The target was Activator of Hsp90 ATPase homologue 1/2-like C-terminal domain-containing protein.

Target sequence: MTETARTSLPIAARRDAIWHALTDPDTIARYMYGARVTTDWQAGSPITYRGEWEGKPYEDKGTILEIVPGERLVTSYYSPLSGKPDVPESYQTVSYLLADDGDRTLVTITQDGCADRAESDRMSANWASTLESLRSVVEQS

Starting minibinder sequence: LLELLKAFEGFSKEEIEKRYRAEYEKKLAEIREAGTENTTRDAWELFQSYKANMAALLNKAEAQQ

Here is the predicted structure of the unmutated complex.
Amino acid sequence: MTETARTSLPIAARRDAIWHALTDPDTIARYMYGARVTTDWQAGSPITYRGEWEGKPYEDKGTILEIVPGERLVTSYYSPLSGKPDVPESYQTVSYLLADDGDRTLVTITQDGCADRAESDRMSANWASTLESLRSVVEQS
Amino acid sequence: LLELLKAFEGFSKEEIEKRYRAEYEKKLAEIREAGTENTTRDAWELFQSYKANMAALLNKAEAQQ
């Protein structure tokens, strides 16, 4: 059975500012360690993330499963670097959810398809770091 | 994450990159030297953690200047 990674962080910004940061490639690169995203932001469209590891390019990819501006972004996700084959069972689902939290916005990220609790805990910790980066970028602007 | 942010509090972005990259490279070398059947998975997971944490450290340092 699979496990789901889940992390939330309240950010002192309005939904539209956070939504911009989730969908603007230059801003994404700031909190995603230089990852370059390419997509047209339409449901059903591909989304790719390109970067470098040890001087060699990598490309993670998926499909936008659902996109509701200011509310949620849901994608599938696969990394060739995982060592898994490019087949449907190797793909995970990543979601980004925005909810009002008083004067702030609660940002929740989930990632399903983790093999066990240890993996989901490690992925949750990674997403917590990413959310802190997102907060730093957004709250500085 | 909080322990990591505290460990690098006050460091410049250049110092953070240098020190945390060195820490990552040491851990990666250990994974490869062990050479287990899980080497590919472990290296990939370490890289995912490195990317997330380095971004957090660098953005925190920028916010504090």

All structures and binding outcomes described here were computed, and none was measured.

## Round 1: positions 28, 56 and 63

The binder's leucine 28 was changed to valine, alanine 56 to lysine and alanine 63 to phenylalanine. Leu28 had grazed target Glu54, Ala56 had rested on target Ser129 with a backbone hydrogen bond to Ser133, and Ala63 had met target Gln140.

With these substitutions applied, binding was presumably much reduced, and the starting design remained the reference. Lys56 lay against target Glu132 instead of Ser129, Phe63 additionally reached target Ser136, and binder Tyr50 and Ala55 lost hydrogen bonds to target Tyr33 and Ser133, respectively. The larger side chains may have unseated the binder's third helix.

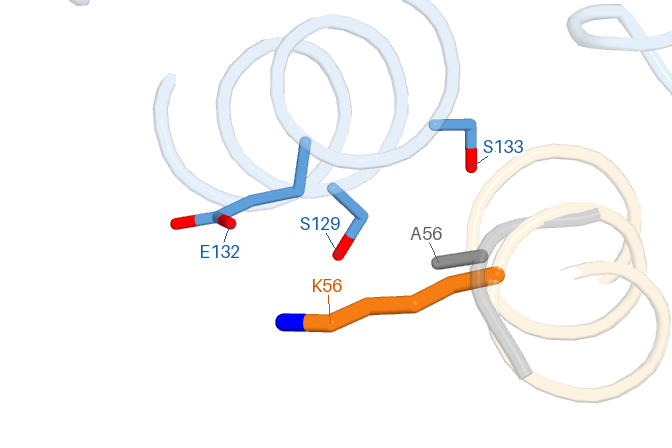
Alanine 56 to lysine near target Ser129, Glu132 and Ser133, with the old side chain gray, the new one orange and target residues blue. Each close-up shows one of several predicted models, with close polar atoms joined by dashes; a bond that most other predictions lack is treated as absent in the text.

## Round 2: positions 48, 49 and 50

Glutamine 48 was changed to tyrosine, and serine 49 and tyrosine 50 to leucine. Gln48 had brushed target Tyr77 and Asn126, Ser49 had brushed Asn126, and Tyr50 had both packed against and hydrogen-bonded to target Tyr33.

The variant was predicted to bind far worse and was discarded. Tyr48 hydrogen-bonded to target Asp60, Tyr77 and Ser79, but Leu50 only skimmed target Trp53, and binder Ala56 lost its contacts. The new bonds apparently could not offset the losses.

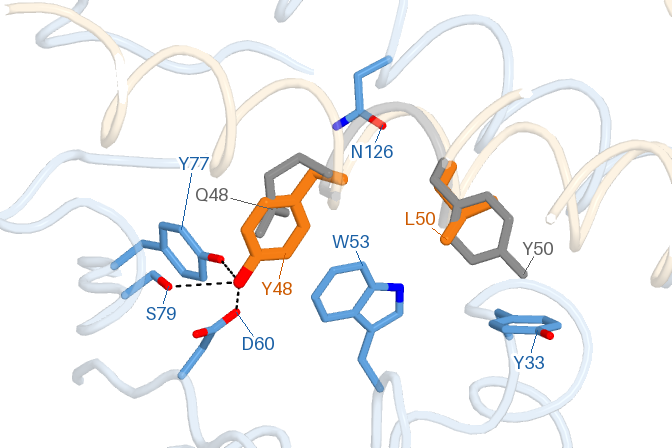
Glutamine 48 to tyrosine and tyrosine 50 to leucine, with target Tyr33, Trp53, Asp60, Tyr77 and Ser79.

## Round 3: position 63

Alanine 63, which lay against target Gln140, was changed to serine.

The mutant was expected to bind about as avidly as the reference, which was retained. Ser63 kept the same contact, suggesting that a small side chain fitted here with or without a hydroxyl.

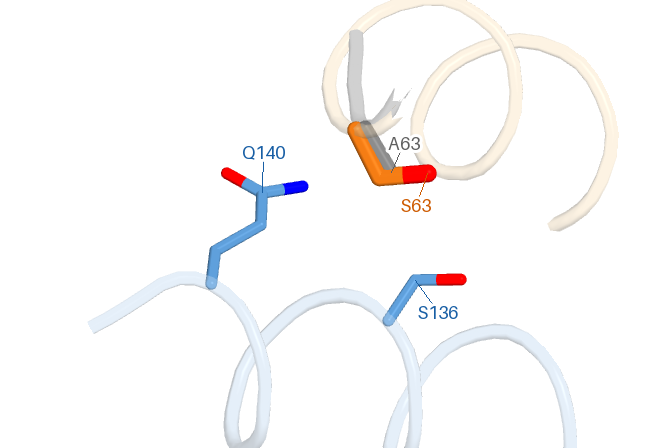
Alanine 63 to serine beside target Ser136 and Gln140.

## Round 4: positions 24, 51 and 55

Tyrosine 24 was changed to leucine, lysine 51 to valine and alanine 55 to histidine. Tyr24 had hydrogen-bonded to target Trp53. Lys51 and Ala55 had both leaned on target Tyr33, forming hydrogen bonds to target Tyr58 and, through the alanine's backbone, Ser133.

These substitutions likely made a far looser binder and were dropped. No reliable bound arrangement emerged, so the cause was uncertain, although leucine and valine cannot form the side-chain hydrogen bonds of their predecessors.

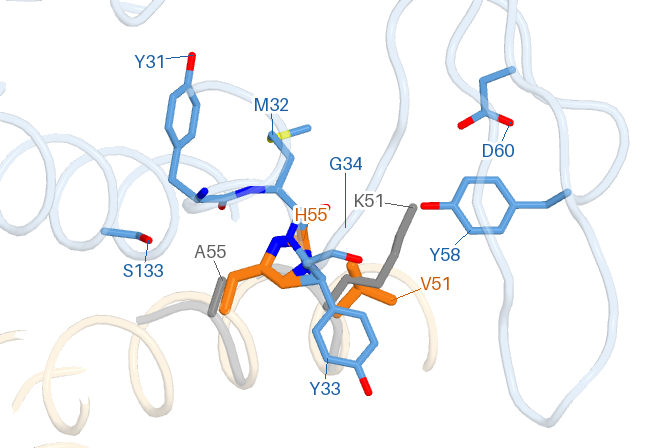
Alanine 55 to histidine and lysine 51 to valine, with target Tyr33, Tyr58 and Ser133.

## Round 5: positions 44, 48 and 49

Tryptophan 44 was changed to tyrosine, glutamine 48 to methionine and serine 49 to alanine. Trp44 had covered target Ser79, Leu81 and Ser82, hydrogen-bonding to Ser79, whereas Gln48 and Ser49 had made only glancing contacts.

With these changes, binding was presumably enhanced, and the variant became the reference. Tyr44 covered the same patch without the hydrogen bond, Met48 settled against target Met123, and Ala49 stayed in light contact with target Asn126. Hydrophobic packing between the methionines and alanine's preference for helices may both have helped, but neither was isolated.

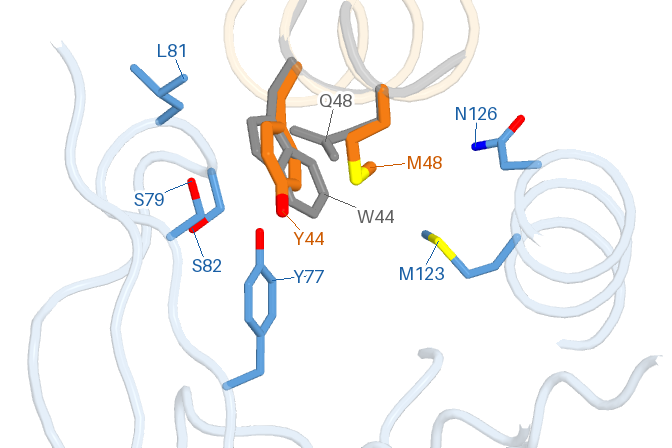
Tryptophan 44 to tyrosine and glutamine 48 to methionine, with target Ser79, Leu81, Ser82 and Met123.

## Round 6: positions 21, 49 and 60

Arginine 21 was changed to lysine, alanine 49 back to serine and lysine 60 to histidine. The old residues had grazed target Tyr33, Asn126 and Ser136, respectively.

The variant was predicted to bind much like the reference and was not adopted. Lys21 had no persistent partner, while Ser49 and His60 kept the faint contacts. These marginal positions may have tolerated the changes, or opposing effects may have cancelled.

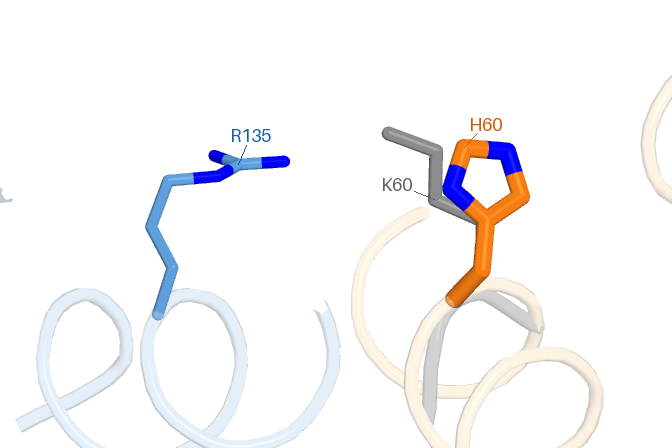
Lysine 60 to histidine, drawn with target Arg135.

## Round 7: positions 4, 34 and 60

Leucine 4 was changed to isoleucine, alanine 34 to lysine and lysine 60 to histidine. Only Lys60 had reached the target, brushing Ser136.

This mutant was expected to bind more avidly and replaced the reference. None of the new residues held a lasting target contact, although binder Asn59 now rested against target Ser133. The contacts did not clearly explain the gain.

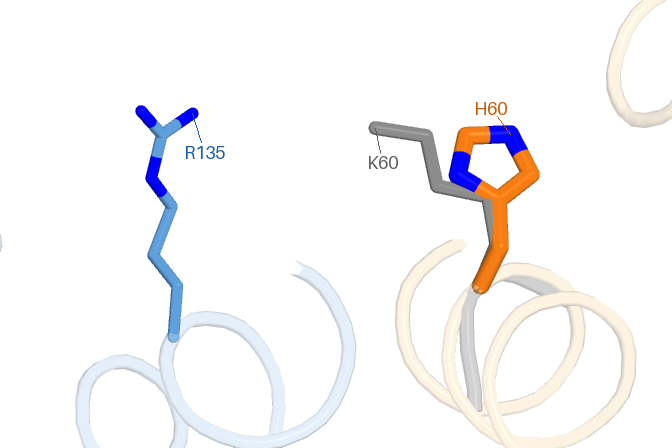
Lysine 60 to histidine, shown with target Arg135.

## Round 8: positions 48, 49 and 51

Methionine 48 and alanine 49 were changed to proline, and lysine 51 to arginine. Met48 had lain against target Met123, Ala49 near Asn126, and Lys51 along Tyr33 with a hydrogen bond to Tyr58.

The substitutions likely loosened binding greatly and were rejected. Arg51 reproduced the lysine's contacts, but the Met123 contact vanished, as did the hydrogen bond from binder Tyr50 to target Tyr33. Proline lacks the amide hydrogen needed within a helix, so the adjacent prolines plausibly distorted the main binding helix.

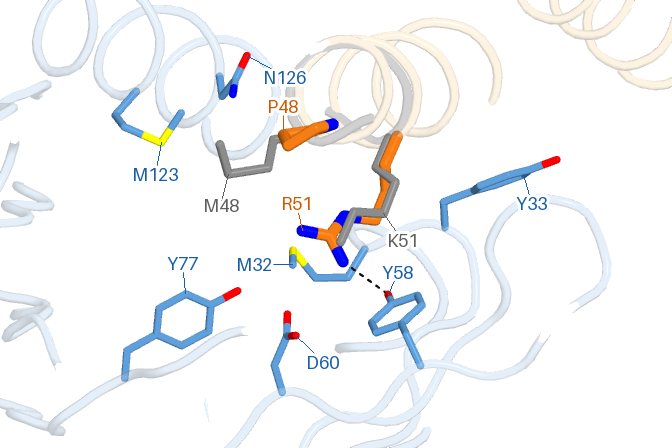
Lysine 51 to arginine and methionine 48 to proline, with target Tyr33, Tyr58, Met123 and Asn126.

## Round 9: position 49

Alanine 49, in light contact with target Asn126, was changed to leucine.

With leucine in place, binding was presumably much reduced, and alanine was kept. Leu49 pressed against Asn126 and some contacts formed elsewhere, but binder Arg21 and Tyr50 both lost hydrogen bonds to target Tyr33. The added bulk probably shifted the helix.

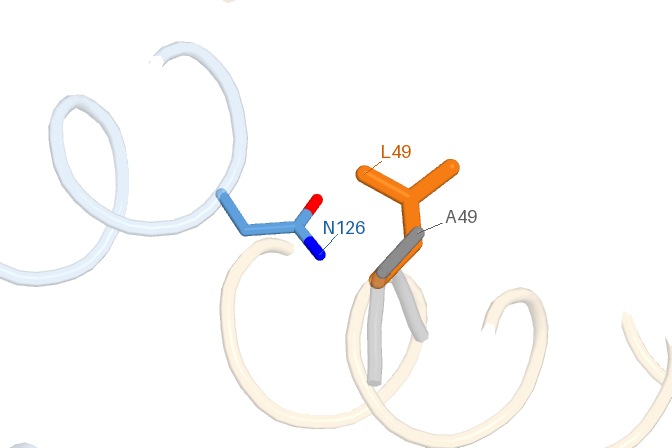
Alanine 49 to leucine beside target Asn126.

## Round 10: position 21

Arginine 21, which in the current reference hydrogen-bonded to target Tyr33, was changed to lysine.

The variant was predicted to bind better and became the reference. Lys21 made no steady target contact, so the arginine's bond was evidently dispensable, but the contacts offered no reason for the improvement. The same substitution had brought no net gain in round 6, so its benefit may have depended on the surrounding sequence.

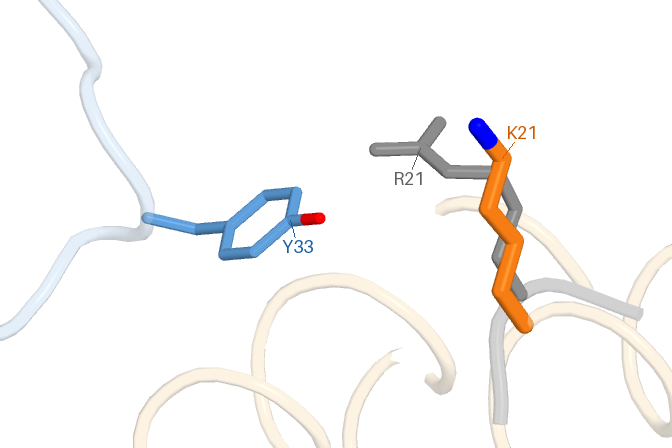
Arginine 21 to lysine, with target Tyr33.

## Round 11: positions 24, 56 and 59

Tyrosine 24 was changed to aspartate, alanine 56 to phenylalanine and asparagine 59 to tyrosine. Tyr24 had hydrogen-bonded to target Trp53, Ala56 had sat against target Ser129 and Ser133, and Asn59 had hydrogen-bonded to the backbone of target Arg30.

The mutant was expected to bind far less avidly and was set aside. It could not be placed on the target with confidence. Aromatic rings at closely fitted positions may have clashed, though losing Tyr24 could also have mattered.

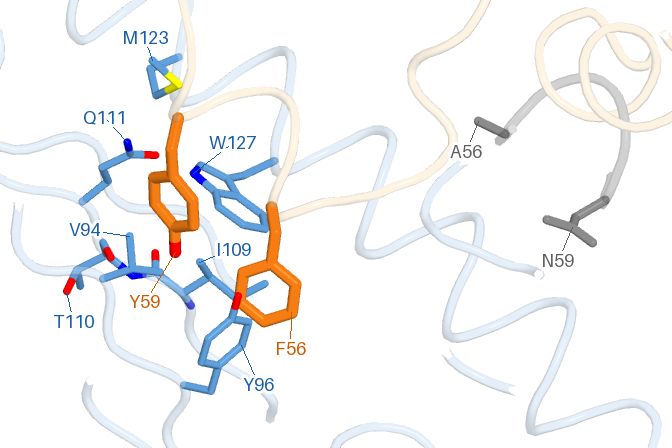
Asparagine 59 to tyrosine and alanine 56 to phenylalanine, laid onto the earlier design's pose, with target Val94, Tyr96, Met123 and Trp127.

## Round 12: position 63

Alanine 63, now only grazing target Gln140, was changed to methionine.

This likely made a looser binder, and the reference stood. Met63 lay across target Ser136 and Gln140, as phenylalanine had in round 1. Since serine had been tolerated, this polar edge seemed to favor small residues over large hydrophobic ones.

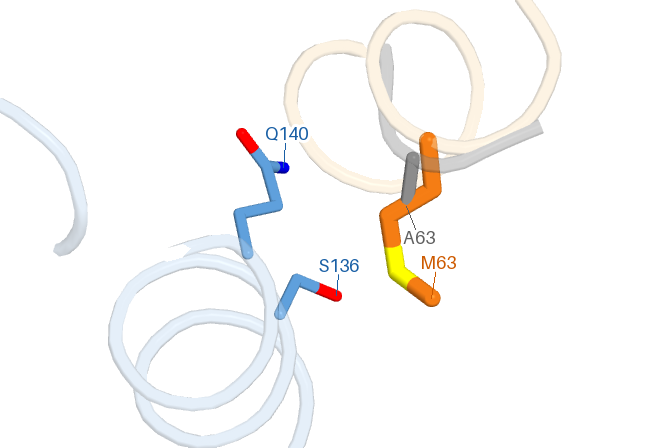
Alanine 63 to methionine beside target Ser136 and Gln140.

## Round 13: position 50

Tyrosine 50, which packed against and hydrogen-bonded to target Tyr33, was changed to proline.

With proline introduced, binding was presumably reduced severely, and the change was not kept. No dependable complex was obtained. The substitution removed the ring and hydroxyl while probably disrupting the helix, and these effects could not be separated.

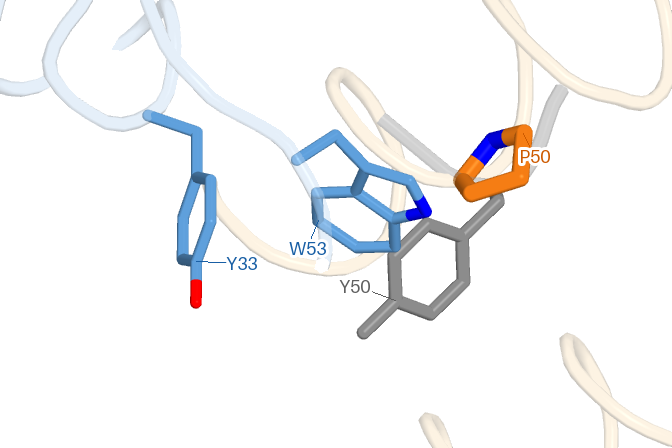
Tyrosine 50 to proline, with target Tyr33 and Trp53.

## Round 14: positions 47, 50 and 53

Phenylalanine 47 was changed to isoleucine, tyrosine 50 to leucine and asparagine 53 to glutamine. Phe47 had nestled among target Trp53, Tyr58 and Leu81, Tyr50 had engaged target Tyr33, and Asn53 had hydrogen-bonded to target Ser129.

The variant was predicted to bind far worse and was discarded. Ile47 and Leu50 contacted only target Trp53, and Gln53 merely brushed Ser129. Binder Arg32 lost its salt bridge to target Glu54, while binder Lys21 gained one. The aliphatic residues probably could not span the surface that the rings had covered.

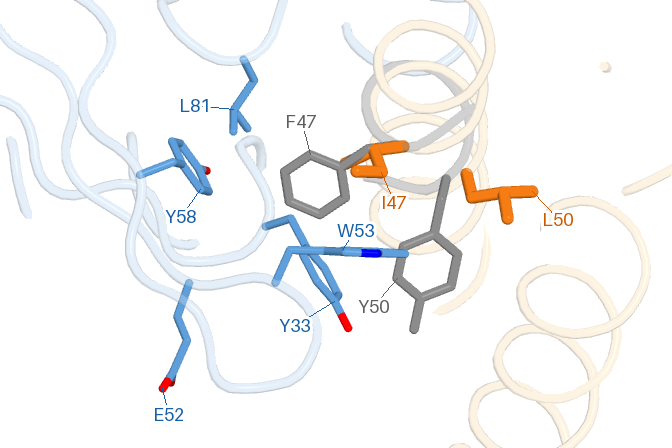
Phenylalanine 47 to isoleucine and tyrosine 50 to leucine, with target Tyr33, Trp53, Tyr58 and Leu81.

## Round 15: position 49

Alanine 49, which skimmed target Asn126, was changed to glycine.

The mutant was expected to bind less avidly, so alanine remained. Gly49 kept the same faint contact, which pointed to glycine's poor helix propensity as a possible cause.

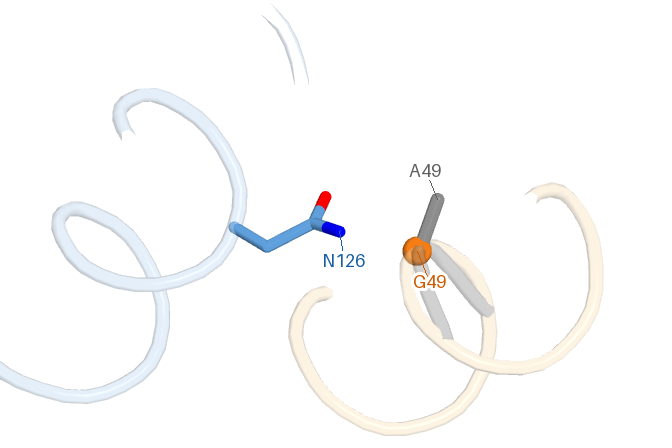
Alanine 49 to glycine beside target Asn126.

## Round 16: position 24

Tyrosine 24, hydrogen-bonded to target Trp53, was changed to tryptophan.

The substitution likely made the binder looser and was not carried forward. Trp24 lay against Trp53 without the hydrogen bond, suggesting that a larger ring was no substitute for the tyrosine hydroxyl.

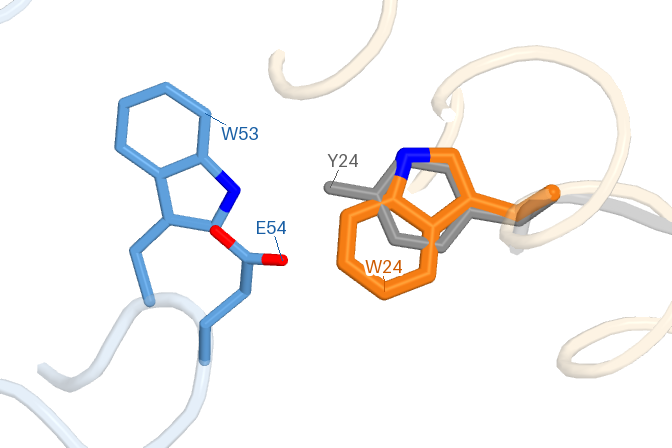
Tyrosine 24 to tryptophan, with target Trp53 and Glu54.

## Round 17: positions 45, 59 and 62

Glutamate 45 was changed to valine, asparagine 59 to histidine and glutamate 62 to alanine. Glu45 had formed a salt bridge with target Arg122 while lying near the like-charged Glu119. Asn59 had hydrogen-bonded to the target Arg30 backbone, and Glu62 had grazed target Gln140.

With these substitutions, binding was presumably much reduced, leaving the reference unchanged. Val45 still touched Arg122, and Ala62 had no steady partner. His59 kept the backbone bond and reached target Ser133 and Ser136, but binder Ala55 lost its bond to Ser133. Losing the salt bridge or crowding the helix may have outweighed any relief of repulsion.

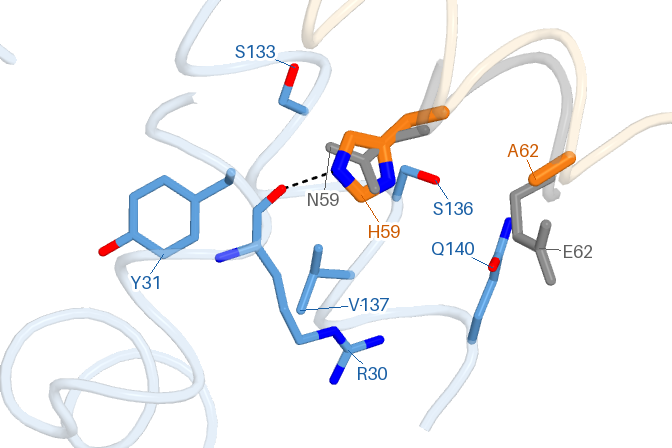
Asparagine 59 to histidine and glutamate 62 to alanine, with target Arg30, Ser133, Ser136 and Gln140.

## Round 18: position 53

Asparagine 53, hydrogen-bonded to target Ser129, was changed to histidine.

The variant was predicted to bind worse and was dropped. His53 only brushed Ser129, and despite new contacts elsewhere, binder Tyr50 and Ala55 lost their hydrogen bonds. Glutamine had also missed the Ser129 bond in round 14, so asparagine's short amide probably had the appropriate reach.

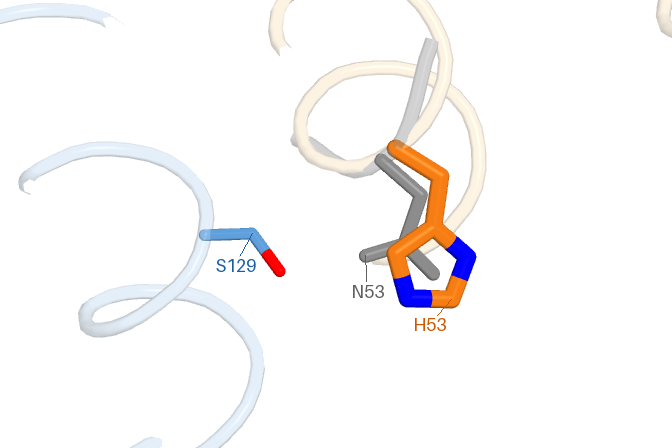
Asparagine 53 to histidine beside target Ser129.

## Round 19: positions 43, 52 and 54

Alanine 43 was changed to phenylalanine, alanine 52 to asparagine and methionine 54 to tryptophan. The old residues had rested against target Trp53, Asn126 and Tyr33, respectively.

The mutant was expected to bind far less avidly and was rejected. Its placement on the target was too uncertain to assign contacts. Every substitution added bulk at an occupied site, making crowding a plausible cause.

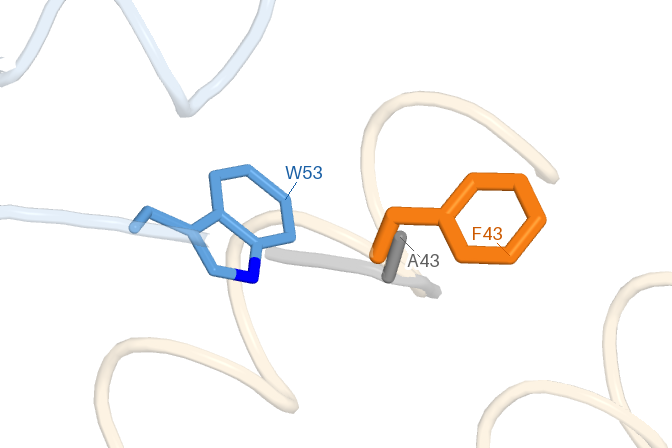
Alanine 43 to phenylalanine, laid onto the earlier design's pose, with target Trp53.

## The final design and the target's preferences

The best design was the reference from round 10, carrying Ile4, Lys21, Lys34, Tyr44, Met48, Ala49 and His60. It was predicted to bind far better than the starting design, and its interface was modelled with confidence.

Final sequence: LLEILKAFEGFSKEEIEKRYKAEYEKKLAEIREKGTENTTRDAYELFMAYKANMAALLNHAEAQQ

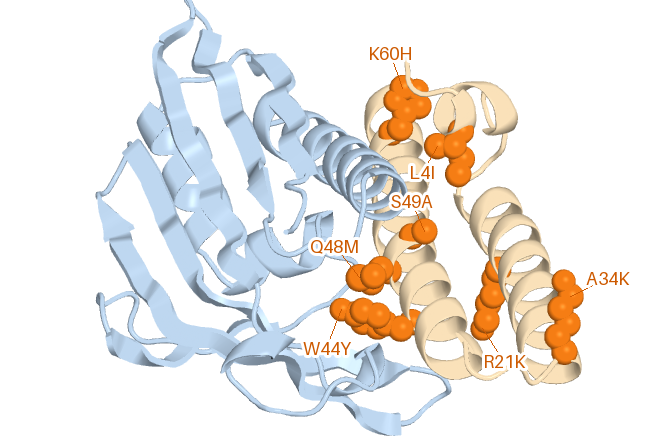
The final complex, with the target pale blue, the binder pale orange and side chains differing from the start as orange spheres.

The predictions favored an intact third helix presenting aromatic and hydrophobic side chains. Binder Phe47 met target Trp53, Tyr58 and Leu81, while binder Tyr50, Lys51, Met54 and Ala55 gathered around target Tyr33. Tyr44 against target Leu81 and Met48 against target Met123 were favored as part of a joint change with Ala49.

The favored polar residues were those that reached specific partners. In the binder, Tyr24 bonded to target Trp53, Lys51 to target Tyr58, Asn53 to target Ser129 and Asn59 to the target Arg30 backbone, while Arg32 and Glu45 formed salt bridges with target Glu54 and Arg122. Of these, only Tyr24 and Asn53 were tested alone.

Small side chains were favored at binder positions 49 and 63 and, on the weaker evidence of combined substitutions, at 43, 52, 55 and 56. The predictions argued against proline or glycine in the binding helix, against replacing Tyr50 or disturbing its hydrogen bond to target Tyr33, and against adding bulk merely to gain contact.